# Designing a minibinder for the nucleoid-associated protein HKO74_13010

Our target was the nucleoid-associated protein HKO74_13010 from Pseudomonadota, or possibly one domain of it.

Target sequence: MKGGIGQLMKQAQQMQADMKKAQEEMASISVTGESGAGMVRITMTCQHQVQAVNIDDSLLDDDKEMLEDLITAAFNDAIRKVEKTVQEKFSGMTAGMQLPPGMKLPF

Starting minibinder: PYAHPFGYMLKSDLRRFSEFLRRLEAADGDEAKIRRVLRDFRDKFPNPELFELLEEMVMRALAIDAAASHN

The two are predicted to dock like this:
């Protein structure tokens, strides 16, 4: 195999290993989204596996529509925190990769 | 544009990446086969910018090999 394609395969295999490592790390990292001053909290992994939903007892006898809105807000807060965490971990992965000059990962 | 959550996108992109590398290895340096791999995967990556990076890497490698074969 010629040297150009051989070097490509080596670089791409290292990229694949780094991406796999980053993806595995995302499964082990959790965030907690909150709403209503913490009365609703939702914990999920950075791969979007929901681990827990916590609702303050005071909300159980209150307006159903308010509870639904708070749950929605807590989910969106959790998703935003996942996106932030993933962005930070992606920056670390990119810094460790050997890419051809002028190339950058799109993550 | 880049719109996917990284965690989900990375898992799907990893699957496509593995398939892409398997096809490139099977092409065994054959430029025509390599260009077919690029064509087959153009729209398979959830992150199209990842495919664009891989395509550029492949095209640079082909150019290096073409230059080396002039002697």
């Amino acid at each position: 195999m010629k040297g150009g394609i051989g070097q490509l395969m080596k670089q791409a295999q290292q990229m694949q290993a780094d991406m796999k490592k980053a993806q595995e790390e995302m499964a082990s990292i959790s965030v907690t989204g909150e709403s209503g001053a913490g009365m609703v909290r939702i914990t999920m992994t950075c791969q979007h596996q929901v681990q827990a939903v916590n609702i303050d007892d005071s909300l159980l006898d209150d307006d159903k529509e308010m509870l639904e809105d708070l749950i929605t807000a807590a989910f969106n807060d959790a998703i935003r925190k996942v996106e932030k965490t993933v962005q930070e971990k992606f920056s670390g992965m990119t810094a460790g990769m050997q890419l051809p000059p002028g190339m950058k990962l799109p993550f | 544009p880049y719109a996917h959550p990284f965690g989900y996108m990375l898992k799907s992109d990893l699957r496509r990446f593995s398939e892409f590398l398997r096809r490139l290895e099977a092409a065994d340096g054959d430029e025509a086969k390599i260009r077919r791999v690029l064509r087959d995967f153009r729209d398979k990556f959830p992150n199209p910018e990842l495919f664009e990076l891989l395509e550029e890497m492949v095209m640079r490698a082909l150019a290096i090999d073409a230059a080396a074969s002039h002697n």

Every structure and binding effect described here was computed, and none was measured.

## The front of the binder's first helix

We began with F to Y at binder position 6 and N to S at position 47. F6 had rested against the target's M26, V86, F90 and F107, and N47 against its P106. Introduced into the binder, the pair gave a predicted affinity that was essentially conserved. S47 still met the target's P106, but Y6 had no lasting contact, perhaps because its hydroxyl suited those greasy neighbours poorly. The contacts did not explain why that loss cost so little. The starting design remained the baseline.

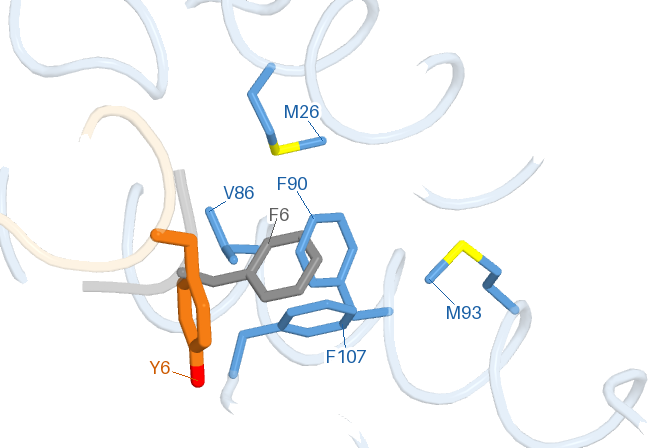
F to Y at binder position 6 beside the target's M26, V86, F90 and F107, with the old side chain in gray, the new one in orange and target residues in blue. These views use one predicted model apiece and draw its polar contacts as dashes; the discussion ignores those that don't recur across predictions.

The next mutant combined L to F at position 10 with K to Q at position 11. L10 had touched the target's M19, A22 and Q23, and K11 its Q23. Our model suggested that these substitutions did not appreciably affect recognition of the target. F10 gave up the target's A22 and reached its F90 and F107, while Q11 stayed with its Q23. The new aromatic contacts may have been an even trade, and we kept the baseline.

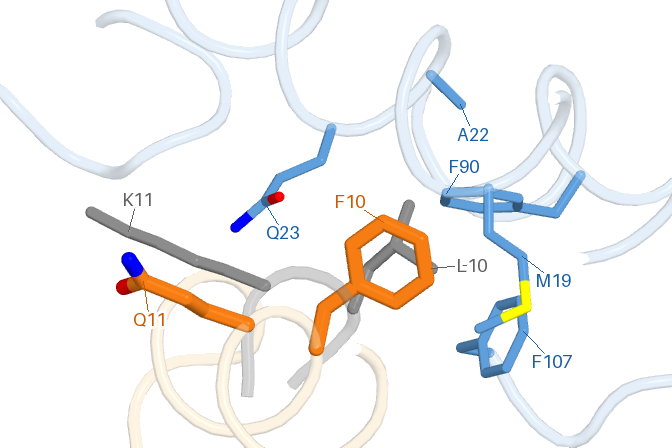
L to F at binder position 10 and K to Q at position 11, with the target's M19, A22, Q23, F90 and F107.

## Facing the target's N-terminal end

Then came A to V at position 61, in the binder's third helix, where the alanine had nestled against the target's G4, I5 and L8. Swapped into the baseline, valine severely impaired predicted binding. No reliable arrangement of the complex emerged, so there were no new contacts to inspect. The helices probably approached too closely here to admit a branched side chain.

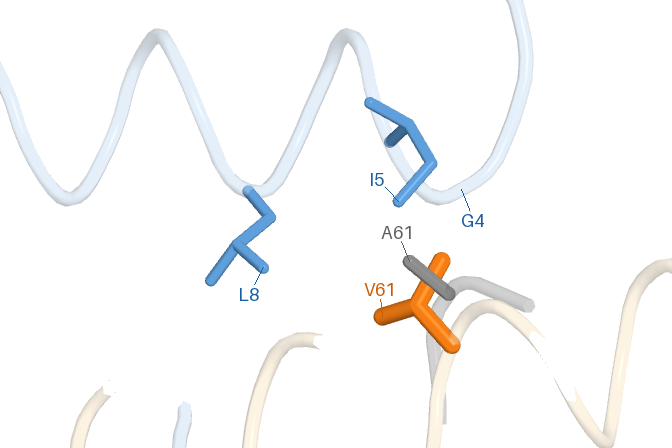
A to V at binder position 61, with the target's G4, I5 and L8.

Another mutant carried A to S at the same position, along with E to D at position 49, where the glutamate had leaned on the target's P106. Applied to this binder, the pair was predicted to be detrimental to binding. D49 still touched the target's P106. S61 kept the alanine's neighbours and added a hydrogen bond to the backbone of the target's G4. That bond may not have repaid the cost of burying a hydroxyl, although the shorter acid at position 49 could also have been responsible.

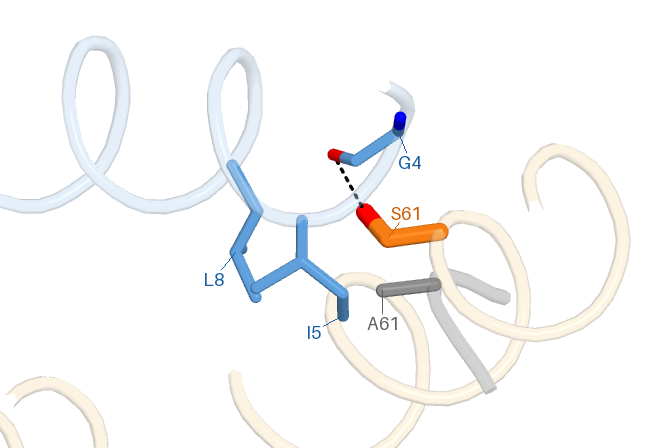
A to S at binder position 61, with the target's G4, I5 and L8.

## Around the target's E83

We next saw Y to M at position 2, in the binder's opening loop, where the tyrosine had no persistent partner on the target. In this mutant, predicted binding was largely preserved. M2 reached the target's E83, while the binder's R60 lost its hydrogen bond to the backbone of the target's P101. A contact from a flexible end was probably worth little, and the baseline stood.

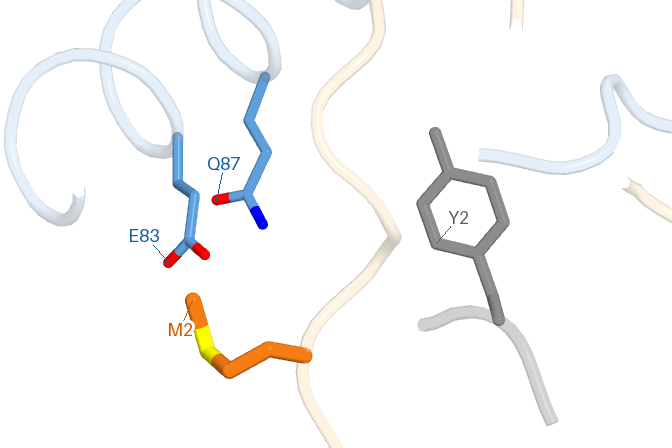
Y to M at binder position 2, with the old binder laid onto the new pose and the target's E83 and Q87 drawn.

Now consider G to S at position 7, in the first helix, where the glycine had only grazed the target's C46. Binding-wise, this variant was predicted to be improved, and it became the new baseline.

S7 hydrogen-bonded to the target's E83 through both its backbone and its side chain, and lay against the target's V86. The binder's F6 gained a backbone hydrogen bond to that same glutamate and a contact with the target's Q87, and the binder's P5 also met E83. Some contacts farther along the helix, with the target's M19, K20 and Q23, fell away. Backbone NH groups at the start of a helix lack partners within it, so a carboxylate suits them well. The serine hydroxyl probably helped hold the target's glutamate there.

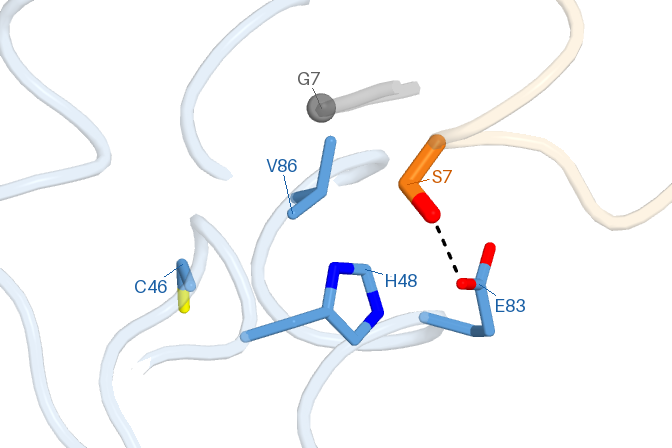
G to S at binder position 7, with the target's C46, H48, E83 and V86.

On this baseline came F to M at position 6 and I to V at position 34. F6 had touched the target's V86, Q87 and F107, besides bonding to its E83, and I34, in the second helix, had touched its I5. Introduced together, the substitutions gave a predicted affinity that was compromised. M6 retained only the target's V86 and F107, V34 fell short of the target, and the binder's S7 lost its bonds to E83. Either the missing ring or the shorter side chain at position 34 could have loosened the fit.

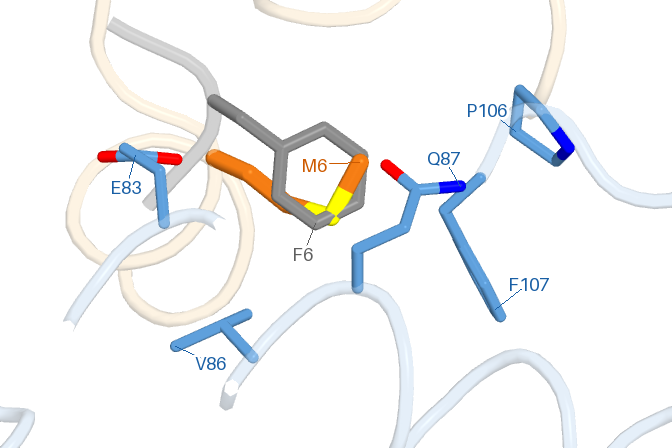
F to M at binder position 6, with the target's E83, V86, Q87, P106 and F107.

The following mutant paired S to L at position 7 with M to Y at position 57. S7 had been bonded to the target's E83, and M57, in the third helix, had lain among its L8, Q11, M15, P100 and M103. Our model suggested that the pair greatly hindered recognition. L7 touched the target's Q47 and V86 but, lacking a hydroxyl, could not stand in for serine at E83. Y57 hydrogen-bonded to the backbone of the target's Q98 and L99, yet lost its Q11, M15 and M103. Both sites had shed contacts, so we could not assign the damage to either alone.

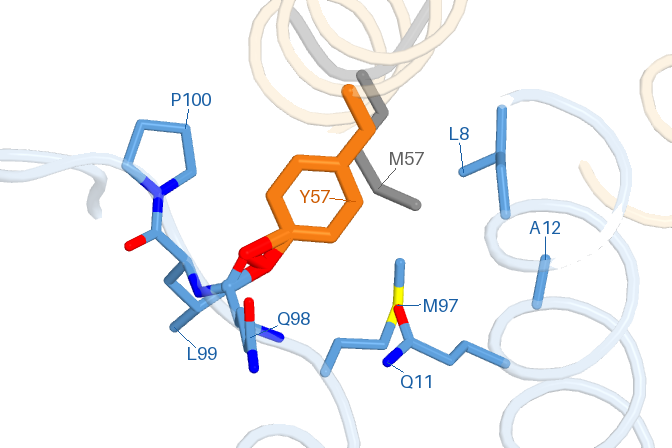
M to Y at binder position 57, with the target's L8, Q11, Q98, L99 and P100.

## The target's C-terminal tail and its helix around Q16

Next was N to M at position 47, in the loop before the binder's third helix. In this baseline, the asparagine only brushed the target's P106 and F107. Swapped in, methionine impaired predicted binding. M47 found no stable partner, and the binder's P5 and F6 came away from the target's E83. Since serine had been tolerated here earlier, this loop may have preferred a small polar residue able to cap the following helix.

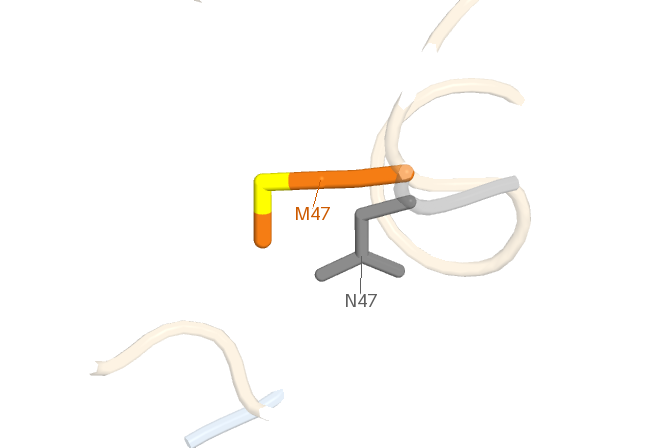
N to M at binder position 47, with the old binder laid onto the new pose and no target residue near enough to draw.

We then had P to V at position 5 with L to I at position 21. P5 had touched the target's E83, and L21, late in the first helix, its A12, Q13 and Q16. The combination was predicted to be highly detrimental to binding. V5 lost touch with the target, I21 shifted to the target's M9 and A12, and the binder's hydrogen bonds to E83 disappeared. Proline may have set up the start of the helix, and isoleucine's branch near the backbone may have fitted poorly, but this mutant could not separate the two.

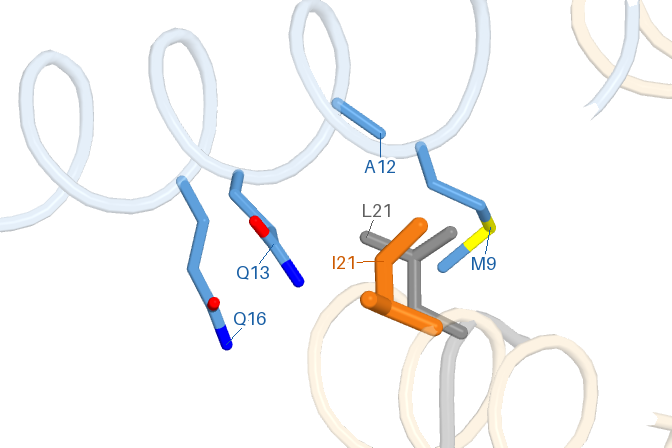
L to I at binder position 21, with the target's M9, A12, Q13 and Q16.

Another mutant carried L to F at position 53, in the third helix, where the leucine had touched the target's M103 and L105. Here, predicted binding was diminished. F53 kept those partners and added the target's M15, L99, K104 and P106. Elsewhere, however, the binder's M57 lost the target's M15, L10 lost its F107, and P5 lost its E83. The ring may have won its contacts by displacing its neighbours.

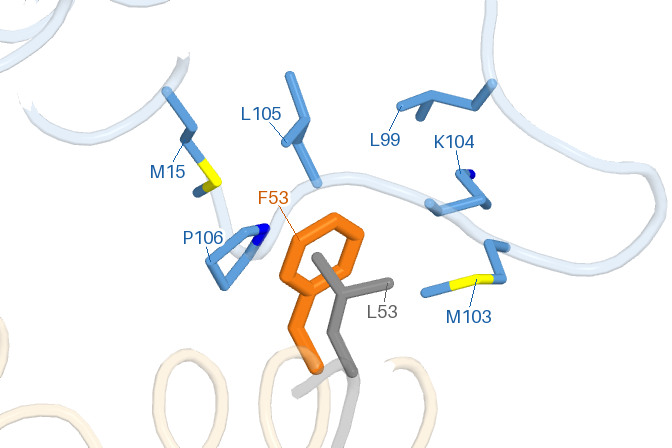
L to F at binder position 53, with the target's M15, L99 and M103 through P106.

Position 21 returned with L to Q alone, replacing the leucine that had lain across the target's A12, Q13 and Q16. Binding-wise, this variant was predicted to be badly impaired. Q21 merely skimmed those residues and the target's M9, and even the binder's distant contacts around the target's E83 suffered. Despite the glutamines on the target's side, this spot apparently called for a well-fitted nonpolar side chain.

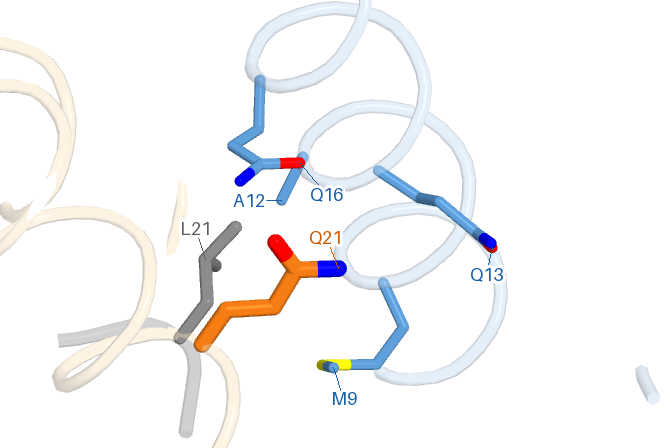
L to Q at binder position 21, with the target's M9, A12, Q13 and Q16.

Then came L to V at position 50, early in the third helix, where the leucine had made only glancing contact with the target's P106 and F107. Introduced into the binder, valine gave a predicted affinity that was severely compromised. V50 did settle against the target's P106, but the backbone hydrogen bonds from the binder's F6 and S7 to the target's E83 were lost. The local contacts did not account for so large a drop. Perhaps the smaller residue, which also favors helices less, left the binder poorly supported.

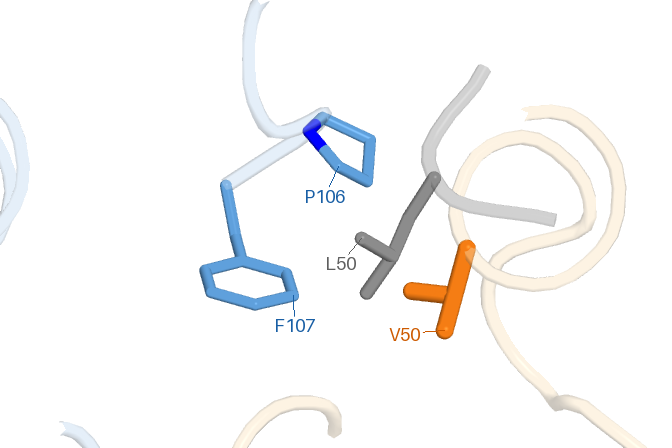
L to V at binder position 50, with the target's P106 and F107.

The next mutant joined L to Y at position 21 with L to E at position 53. These leucines had faced the target's A12, Q13 and Q16, and its M103 and L105, respectively. Our model suggested that the pair strongly hindered recognition, and it yielded no trustworthy complex. Tyrosine may have been too bulky for position 21, and glutamate would have brought a charge into nonpolar surroundings. Either could have sufficed.

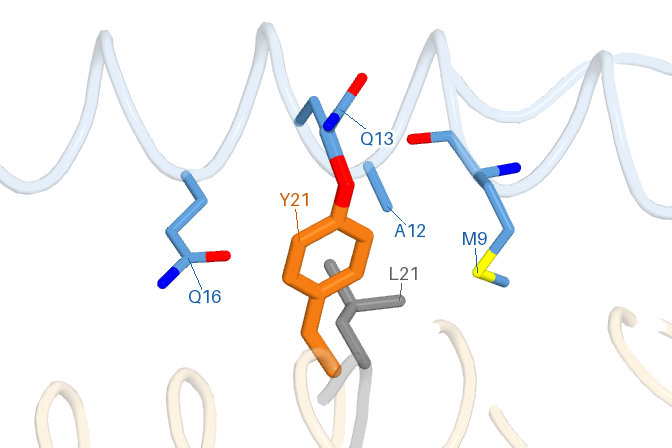
L to Y at binder position 21, with the target's M9, A12, Q13 and Q16.

We also saw S to Y at position 12 with L to F at position 50. S12, in the first helix, had no regular contact with the target, and L50 had just brushed its P106 and F107. Swapped into the baseline, the pair boosted predicted binding, and both substitutions were carried forward.

Y12 remained clear of the target, whereas F50 pressed against its M19, P106 and F107. The binder's D13 also gained the target's F107, while L21 let go of its Q13. The phenyl ring plausibly filled a nonpolar space between the target's helix and tail, which would fit the poor showing of valine. Still, neither substitution was tried alone, so Y12 may have contributed indirectly.

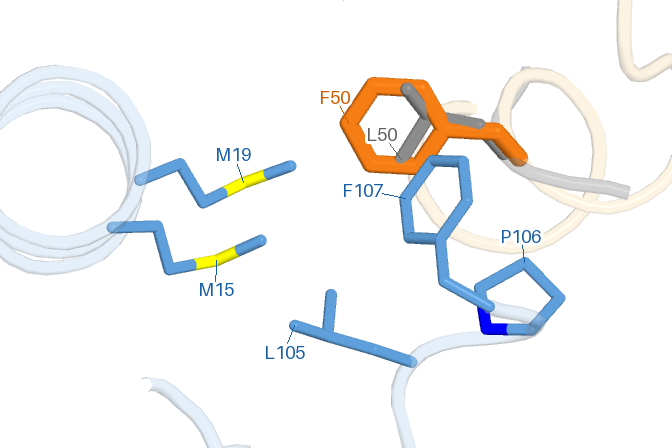
L to F at binder position 50, with the target's M15, M19, L105, P106 and F107.

L to F at position 53 then recurred on this new baseline, where the leucine touched only the target's M103. This time it was predicted to be about neutral for binding, and the leucine stayed. F53 added the target's M15, L99, K104 and L105, and the binder's F50 also reached that L105. The ring may have been easier to accommodate in this setting, but on neither baseline did its extra contacts bring a predicted gain.

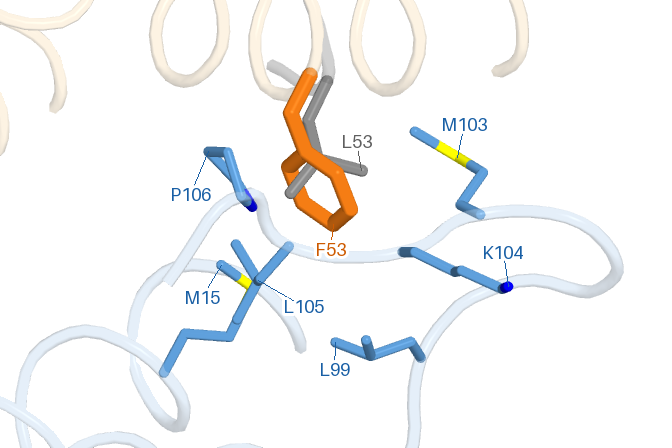
L to F at binder position 53, with the target's M15, L99 and M103 through P106.

## The whole interface

The best design carried G to S at position 7, S to Y at position 12 and L to F at position 50. It was predicted to bind far better than the starting design, with a confidently modelled interface.

Final minibinder: PYAHPFSYMLKYDLRRFSEFLRRLEAADGDEAKIRRVLRDFRDKFPNPEFFELLEEMVMRALAIDAAASHN

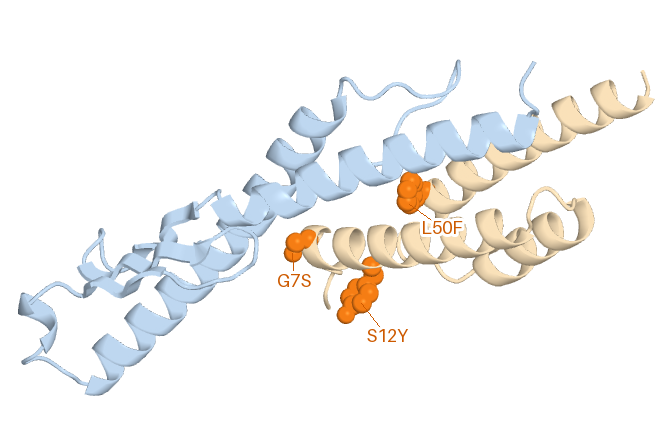
The final complex, with the target in pale blue, the binder in pale orange and the side chains that differ from the start as orange spheres.

So what did this target want? The predictions favored a helix beginning at the target's E83, with the binder's P5 and F6 followed by a small hydrogen-bond donor, S7. Contacts with that glutamate often slipped in mutants with weaker predicted binding, even when the substitution lay far away.

They also favored nonpolar side chains of the right size. That meant leucine at binder position 21, alanine at 61 against the target's G4, I5 and L8, and phenylalanine at 50, alongside Y12, reaching the target's M19, P106 and F107. Leucine sufficed at binder position 53, M57 spanned the target's N-terminal helix and tail, and position 47 suited a small polar residue. The binder's F17 lay along the target's helix, while S18, R60 and D65 supplied hydrogen bonds, though none of these was varied.

The predictions argued against branching at binder position 61, a polar residue at 21, a smaller one at 50 and a long greasy one at 47. Nor did they reward extra contacts for their own sake, especially when those came at the expense of the existing fit.